# Shaping a nanobody against a nuclear transport factor 2 family protein

The target is a nuclear transport factor 2 family protein from Paracoccaceae: MECGEAMPEAFSEDVTWEQPATQPLSGKNALLEHLGSRPKPASITVLHAISHGKVGAANGEVTLAIGQTRRFCHVFEFTNTKANCISVIKSYS

The starting nanobody, numbered sequentially rather than by an antibody scheme, is: QLQLVESGGGLVQAGGSMRLSCAASRNIFLYGMGWHRQAPGKQRELVAKIILEFVMYADSVKGRFTISRDNTKNTVYLQMNSLKVEDTAVYYCAAYLLTGSGPYWGQGTQVTVSS

Predicted starting complex, target first:
């Protein structure tokens, strides 16, 4: 399923997200509900980010309001090379 | 309503560098952010996109352009290095809620790269 060329949406309807030590999430509504339940970060710093075609990877740090810092590393896919929607996320932290 | 104001455009020689800024009127934490550009007579095209921690670049700018965001200043940046004449365009900041609303566009800033 393709998204349009504008940026109207962040995630495809059938997006999947695999995270360590949790059940995979399937579908945009489940993913958005999960994001809404997470503590909101004070800041997000992306240290490295690369992409080729419709595949990308990024790592960095999230700082929470109480000052704790957590590192992240994700590999992800967009629906096409015009980068409309994320369709797959695999997180390694 | 979310308002986006771009700045930092202008005239630059090929091979040069320029940084664009996009100031948002409110907190942008819950928005995906991006830069698009439109050259005369062309369709608007995505240049760079950042959604939470996820980032993508158009093939034509990889290795030369870097998108970044500072949520504490409600600002998104586009650092452009090794500029080429073909990068000449009006650059637009774009935002939308992760729930699918939008997009919200800025008014654009002109970037002109001279040889």
């Amino acid at each position: 399923m393709e998204c349009g060329e504008a940026m109207p949406e962040a995630f495809s309807e059938d997006v999947t997200w695999e995270q360590p030590a949790t059940q995979p999430l399937s579908g945009k509504n489940a993913l958005l509900e999960h994001l809404g339940s997470r503590p909101k970060p004070a800041s997000i710093t992306v240290l490295h980010a690369i992409s080729h075609g419709k595949v990308g990877a990024a790592n960095g740090e999230v700082t929470l309001a109480i000052g704790q810092t957590r590192r992240f590393c994700h590999v992800f896919e967009f629906t096409n090379t015009k980068a409309n929607c994320i369709s797959v996320i695999k997180s390694y932290s | 309503q979310l308002q986006l104001v771009e700045s930092g455009g202008g005239l630059v020689q090929a091979g040069g560098s320029m940084r664009l800024s996009c100031a948002a009127s409110r907190n942008i934490f819950l928005y995906g952010m991006g830069w698009h550009r439109q050259a005369p007579g062309k369709q608007r095209e995505l240049v760079a996109k950042i959604i939470l921690e996820f980032v993508m670049y158009a093939d034509s700018v990889k290795g030369r352009f870097t998108i970044s965001r500072d949520n504490t200043k409600n600002t998104v940046y586009l650092q452009m290095n090794s500029l080429k004449v073909e990068d000449t365009a009006v650059y637009y900041c774009a935002a939308y809620l992760l729930t699918g609303s939008g997009p919200y566009w800025g008014q654009g800033t002109q970037v002109t790269v001279s040889s």

All structures and effects on binding described here are computed rather than measured.

## CDR2 and the neighbouring loops

The G32Y/E53Q variant's affinity for the target is estimated to be lower than that of the starting design, which is retained. In the binder's CDR2, Glu53 lies against target Ile44, Phe72 and His74 and hydrogen-bonds to that histidine, while Gly32 in CDR1 has no stable contact. The variant cannot be placed reliably on the target. Either the lost charge or a large ring in place of glycine could be responsible.

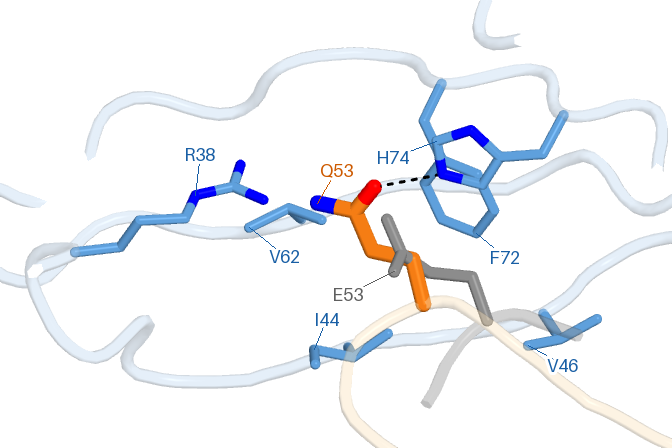
E53Q is shown with the old side chain in gray, the new one in orange, and target residues including Arg38, Ile44, Phe72 and His74 in blue. These views use one predicted model apiece and draw its polar contacts as dashes; the description keeps to bonds found in a majority of the models.

Following I51W/T99L, predicted binding is reduced, and the pair is dropped. Binder Ile51 nestles against target Ala10, Phe11 and Ile86, whereas Thr99 in CDR3 only grazes target Leu32. No dependable bound structure emerges. Tryptophan may be too large for the space isoleucine fills, although the two replacements are not tested apart.

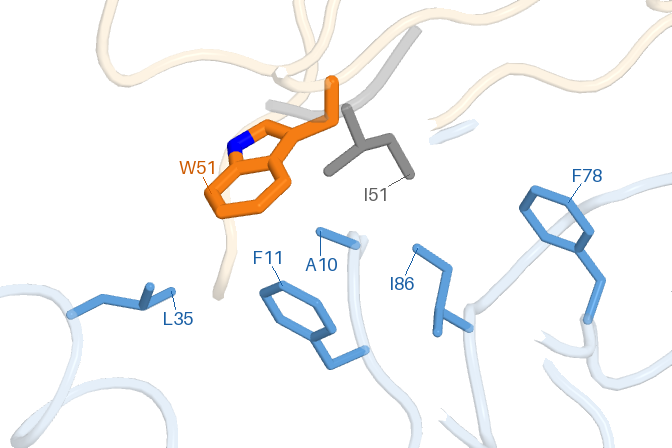
I51W, laid onto the earlier design's pose, is shown with target Ala10, Phe11, Leu35, Phe78 and Ile86.

Within the binder, Y57Q leaves predicted affinity about the same and is not kept. Tyr57 in CDR2 just brushes target Ser51, while glutamine rests on target Ala49. Binder Ile50 and Arg69 also gain contacts with target Ile44, the latter through a hydrogen bond between backbones. Extra contacts in a model evidently need not make a better design.

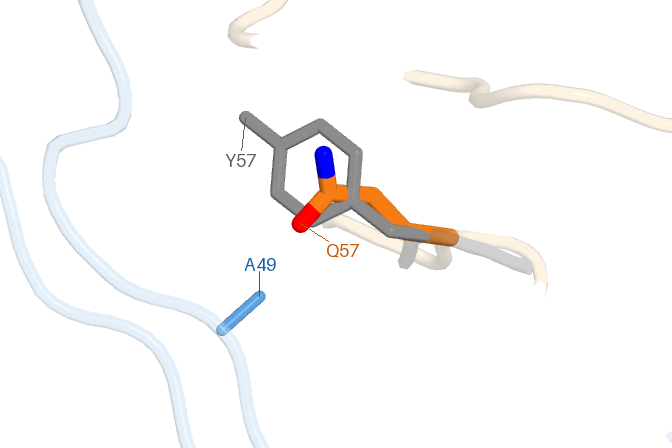
Y57Q is shown beside target Ala49, with the old binder laid onto the new pose.

## Facing the target's loops

As for F29R/Y96F, the binder is expected to bind about as well as before, so the starting design stays. Phe29 in CDR1 leans on target Lys40 and Pro41, and arginine keeps only the lysine contact. In CDR3, Tyr96 meets target Pro8, and phenylalanine reaches Glu9 and Ala10 as well. Both replacements may be neutral, or a loss may offset a gain.

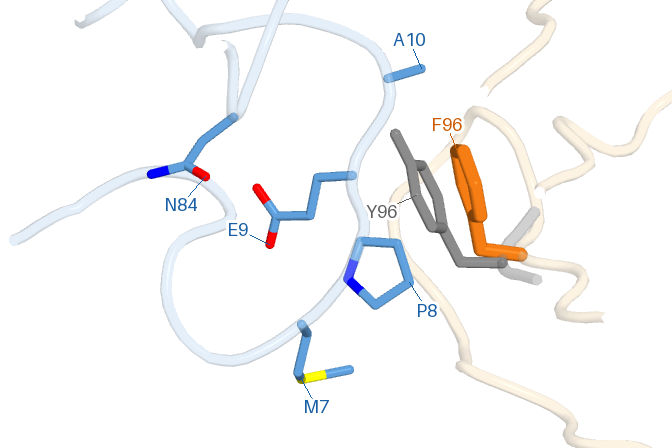
Y96F is shown with target Met7, Pro8, Glu9, Ala10 and Asn84.

In the M56W/Y96V variant, the binder's modelled hold on the target is stronger, making this the best design so far. Met56 in CDR2 touches target Phe78, Thr81 and Ala83, and tryptophan retains Phe78 and Ala83. Binder Val96 keeps the contact with target Pro8 and adds Met7. An aromatic ring beside Phe78 and a compact hydrocarbon beside Met7 are both plausible fits, but neither can be credited alone.

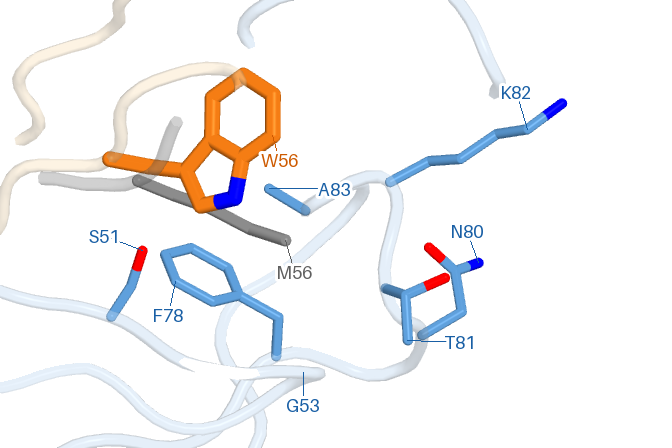
M56W is shown among target residues including Phe78, Thr81 and Ala83.

## The central hydrophobic surface and CDR3

In silico, F29W/F54H should lower affinity sharply, and it is discarded. Binder Phe54 sits in a largely nonpolar pocket formed by target Phe11, Trp17, His74, Phe76, Ile86 and Ile89, while binder Phe29 rests on target Lys40 and Pro41. The variant has no trustworthy placement. The smaller, more polar histidine probably suits that pocket poorly, though the larger ring at position 29 may contribute.

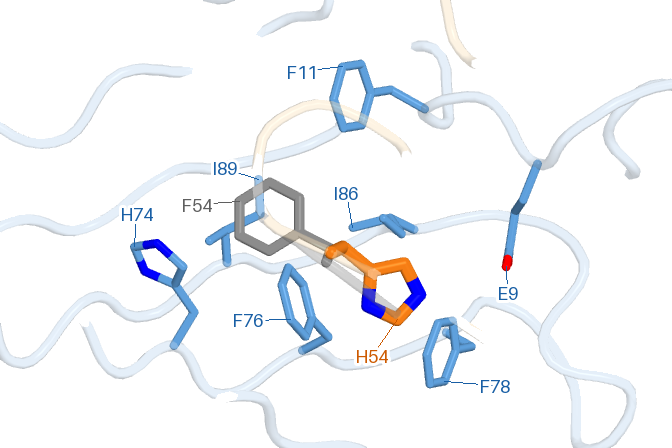
F54H is shown with target residues including Phe11, His74, Phe76, Ile86 and Ile89.

The L97P variant's affinity is estimated to be close to that of the best design so far, and the variant is not adopted. Neither leucine nor proline at this CDR3 position makes a lasting contact with the target. Proline restricts the backbone, so the result suggests that the loop tolerates a constraint here.

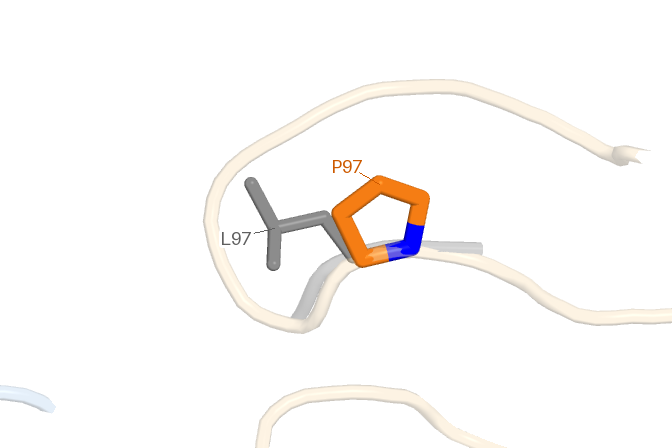
L97P is shown with no target residue close enough to be drawn.

Following I51Y/L98W, computed binding is reduced, so neither replacement is kept. Binder Ile51 touches target Ala10, Phe11 and Ile86, and Leu98 in CDR3 touches target Phe11 and Leu32. The two aliphatic side chains thus share one target ring. Enlarging both may crowd it, but the variant's position on the target is too uncertain to show this.

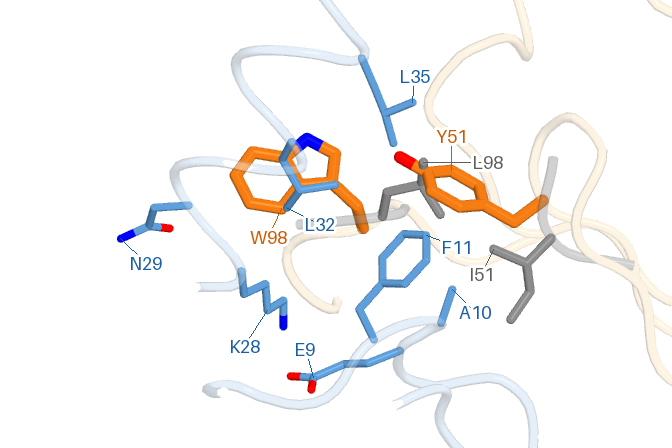
I51Y/L98W is shown with target residues including Ala10, Phe11, Leu32 and Leu35.

Within the binder, E53H/A95F greatly decreases predicted affinity and is rejected. In the best design so far, Glu53 forms salt bridges with target Arg38 and Arg70, hydrogen-bonds to His74, and lies against Ile44, Val62 and Phe72. Binder Ala95 scarcely reaches target Pro8. The variant yields no reliable complex. A mostly neutral histidine cannot replace those charge pairings, which is a likely cost, and bulk at position 95 could be another.

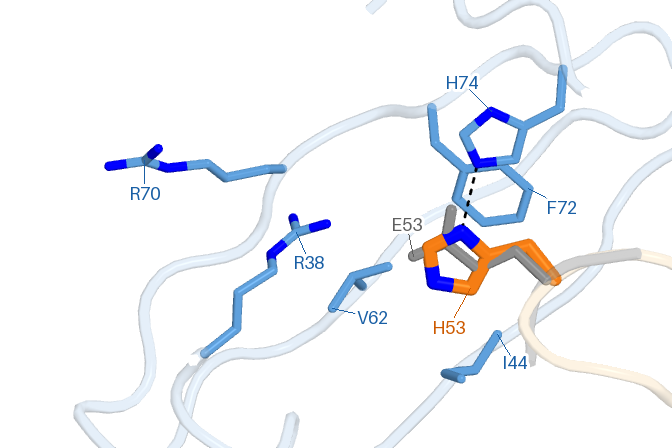
E53H is shown with target Arg38, Ile44, Val62, Arg70, Phe72 and His74.

As for L98I, the binder is predicted to end up binding about as well as before, and leucine stays. Both isomers contact target Phe11 and Leu32, so this patch seems to accept either branching pattern. Elsewhere, binder Ile51, Arg69 and Asn71 lose their respective contacts with target Ile86, Ile44 and Pro41, without an evident penalty.

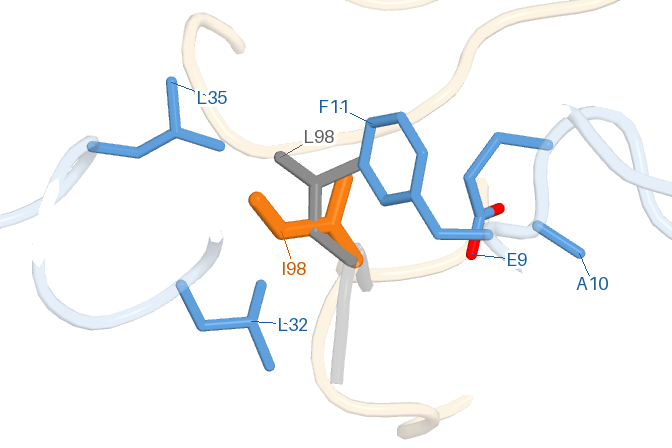
L98I is shown with target Glu9, Ala10, Phe11, Leu32 and Leu35.

## CDR2 along the target's strands

In the F54Y/W56D variant, the binder's predicted hold is weaker, and the pair is set aside. Tyrosine adds a hydroxyl to binder Phe54, which sits in the pocket lined by target Trp17, Phe76 and their neighbours. Aspartate puts a small charged group where binder Trp56 covers target Phe78 and Ala83. Either could carry a cost for burying polar atoms, but there is no convincing bound arrangement to inspect.

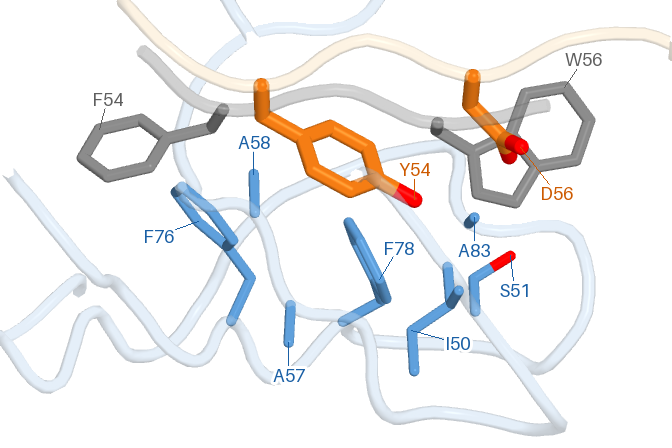
F54Y/W56D is shown with target residues including Phe76, Phe78 and Ala83.

In silico, L52I/W56Y should raise affinity, and it becomes the best design so far. Binder Ile52 touches Leu35 in a target helix, as leucine does, and Tyr56 keeps tryptophan's contacts with target Phe78 and Ala83. Binder Glu53 loses its packing against target His74 in this model. With the same partners at both replaced positions, the contacts do not explain the gain. A better fit of shape at either site is possible.

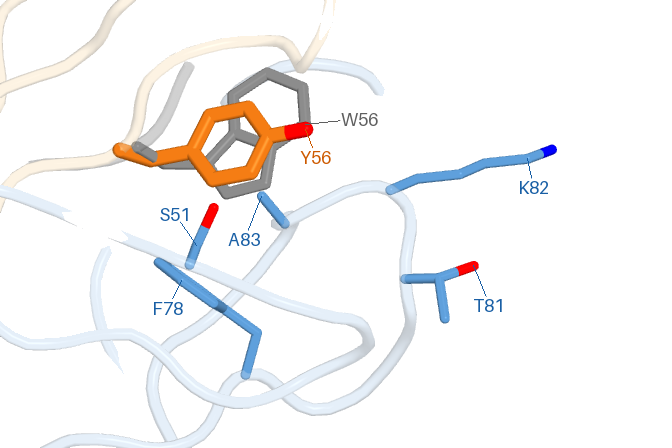
W56Y is shown with target Ser51, Phe78, Thr81, Lys82 and Ala83.

The Y57F variant's affinity is estimated to be higher than that of the best design so far, and the replacement is carried forward. Both rings lie against target Ala49, and the only chemical difference is the missing hydroxyl. This small nonpolar patch may prefer a wholly nonpolar partner. That would fit the lack of benefit from glutamine, which also reaches Ala49 when tried in the starting design.

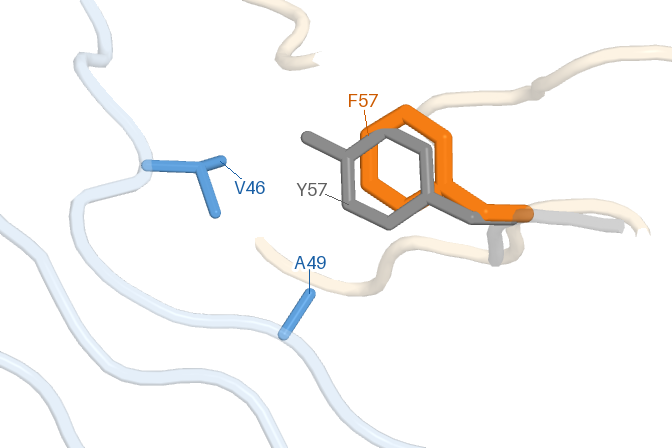
Y57F is shown with target Val46 and Ala49.

Following G32L/E53R, modelled binding is greatly reduced, and the variant is dropped. Binder Glu53 pairs with target Arg38 and Arg70 and hydrogen-bonds to His74, so arginine would bring a positive charge to an already positive site. Binder Gly32 only skims target Met7, and leucine may not have room there. Repulsion is a reasonable inference, although the variant cannot be positioned with confidence and the two effects remain entangled.

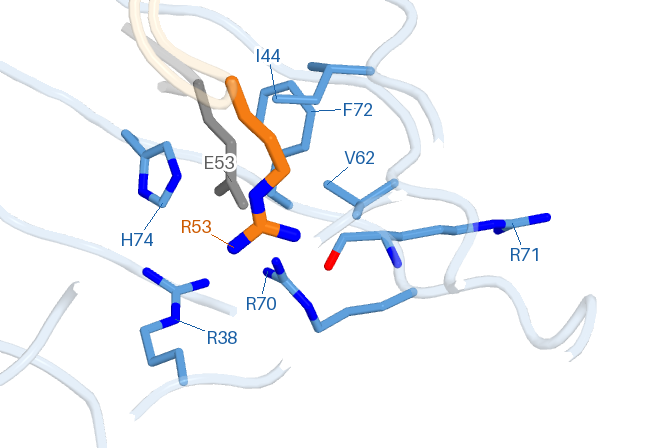
E53R, laid onto the earlier design's pose, is shown with target residues including Arg38, Arg70, Phe72 and His74.

Within the binder, F29Y/V55F decreases expected affinity and is not retained. Tyr29 preserves the contacts with target Lys40 and Pro41 and adds a hydrogen bond to the backbone of Leu35. Binder Val55 touches target Val46 and Ala49, whereas phenylalanine touches Val46, Ala58 and Phe72. Meanwhile, binder His36, Lys49 and Phe54 lose their packing against target Met7, Ala83 and Phe76, respectively. The larger ring at position 55 may unsettle its neighbours, though a cost from Tyr29 cannot be excluded.

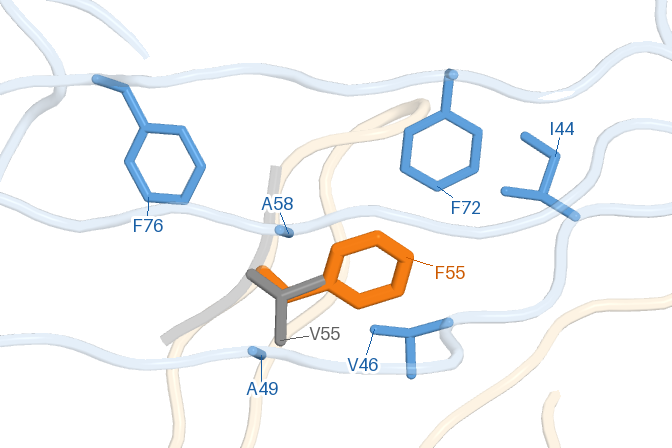
V55F is shown with target Ile44, Val46, Ala49, Ala58, Phe72 and Phe76.

## The target's N-terminal segment and the CDR2 pocket

As for S101Y, the binder is computed to bind about as well as before, so serine remains. Ser101 in CDR3 has no consistent partner, and tyrosine makes only a glancing contact with target Met1. So light a touch at the end of a chain probably offers little.

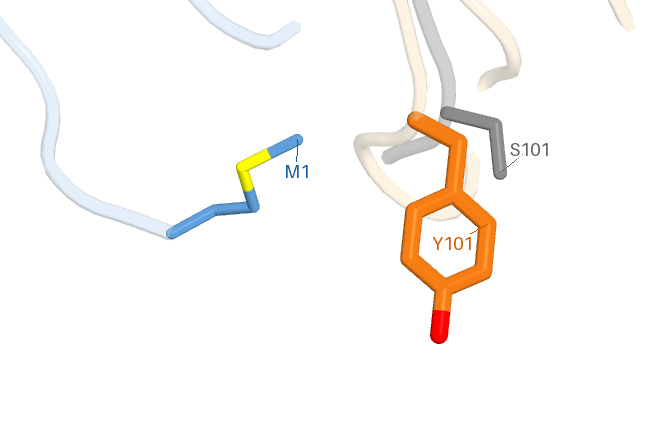
S101Y is shown beside target Met1.

In the M33V/Y56M variant, the modelled hold on the target is weaker, and the best design so far stands. Position 33 in CDR1 trades a faint contact with target Met7 for one with Pro8. Binder Met56 keeps tyrosine's partners, target Phe78 and Ala83, and adds Ile86. New hydrogen bonds reach the target backbone at Ala6, Glu9 and Val46, but binder Lys49, Glu53 and Val55 lose packing against target Ala83, Val62 and Ala49, respectively. Losing the ring at position 56 may matter, consistent with the earlier gain that included M56W.

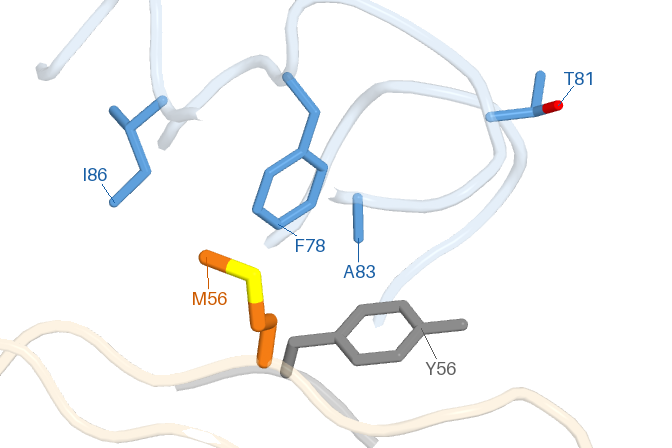
Y56M is shown with target Phe78, Thr81, Ala83 and Ile86.

In silico, G32L/F54S should lower affinity substantially, and it is rejected. Serine is too small and polar to stand in for binder Phe54 against target Phe11, Trp17, His74, Phe76, Ile86 and Ile89, and would presumably leave a cavity. Leucine again adds bulk at binder Gly32, which hardly meets target Met7. No reliable complex is obtained, and the loss cannot be divided between the two.

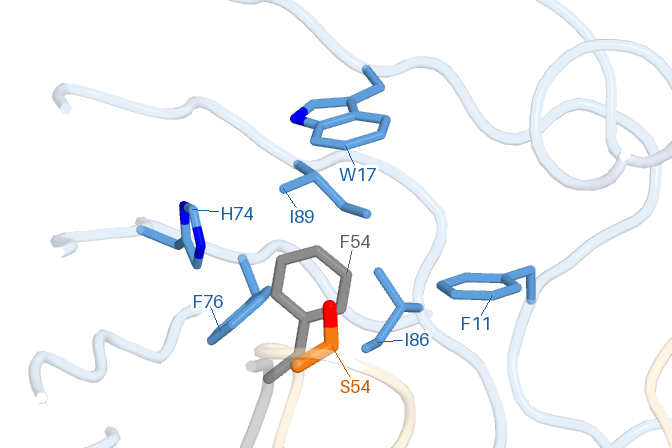
F54S is shown with target Phe11, Trp17, His74, Phe76, Ile86 and Ile89.

The M33V/L97P variant's affinity is estimated to be higher than that of the best design so far, and both replacements are kept. Binder Met33 grazes target Met7, but Val33 has no stable contact, nor does position 97 before or after. In the framework, Thr66 gains a hydrogen bond to the backbone of target Val46, while Thr72 loses its backbone bond with target Ala42. Binder Val55 also leaves target Ala49.

These contacts do not readily explain the gain, which may come indirectly through loop shape. L97P alone is neutral in an earlier design, and M33V also appears in a losing pair, so their effects may depend on context.

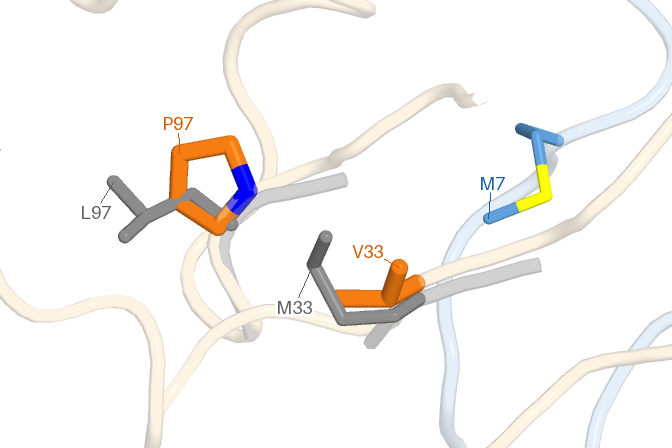
M33V/L97P is shown with target Met7.

## The whole interface

The best design overall carries M33V/L52I/M56Y/Y57F/Y96V/L97P. It is predicted to bind far better than the starting design, and its interface is modelled with confidence.

Its sequence is: QLQLVESGGGLVQAGGSMRLSCAASRNIFLYGVGWHRQAPGKQRELVAKIIIEFVYFADSVKGRFTISRDNTKNTVYLQMNSLKVEDTAVYYCAAVPLTGSGPYWGQGTQVTVSS

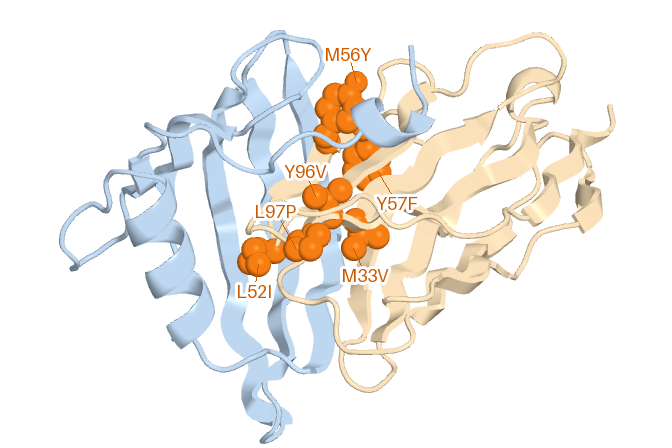
The whole final complex is shown with the target in pale blue, the binder in pale orange, and the side chains that differ from the start as orange spheres.

The predictions favor an interface carried by CDR2, with Phe54 in the target's aromatic and aliphatic pocket and a negatively charged Glu53 beside target Arg70 and His74. Every variant that replaces either fares worse, although each also carries a second replacement. Around them, the favored binder has branched hydrophobic side chains at 51, 52 and 55, an aromatic ring at 56 against target Phe78, and phenylalanine at 57 against target Ala49.

Beyond CDR2, binder Val96 meets target Met7, leucine or isoleucine at 98 covers target Phe11 and Leu32, and binder Phe29 rests on target Lys40 and Pro41. Framework Thr66, Arg69 and Asn71 hydrogen-bond to the target backbone between Pro41 and Val46. Binder Val33 and Pro97 are favored together despite lacking steady contacts.

With the same caution about paired replacements, the predictions argue against removing or reversing the charge at binder position 53, adding polarity at 54, placing an acid at 56, or introducing bulkier side chains at 32, 51, 55 and 98.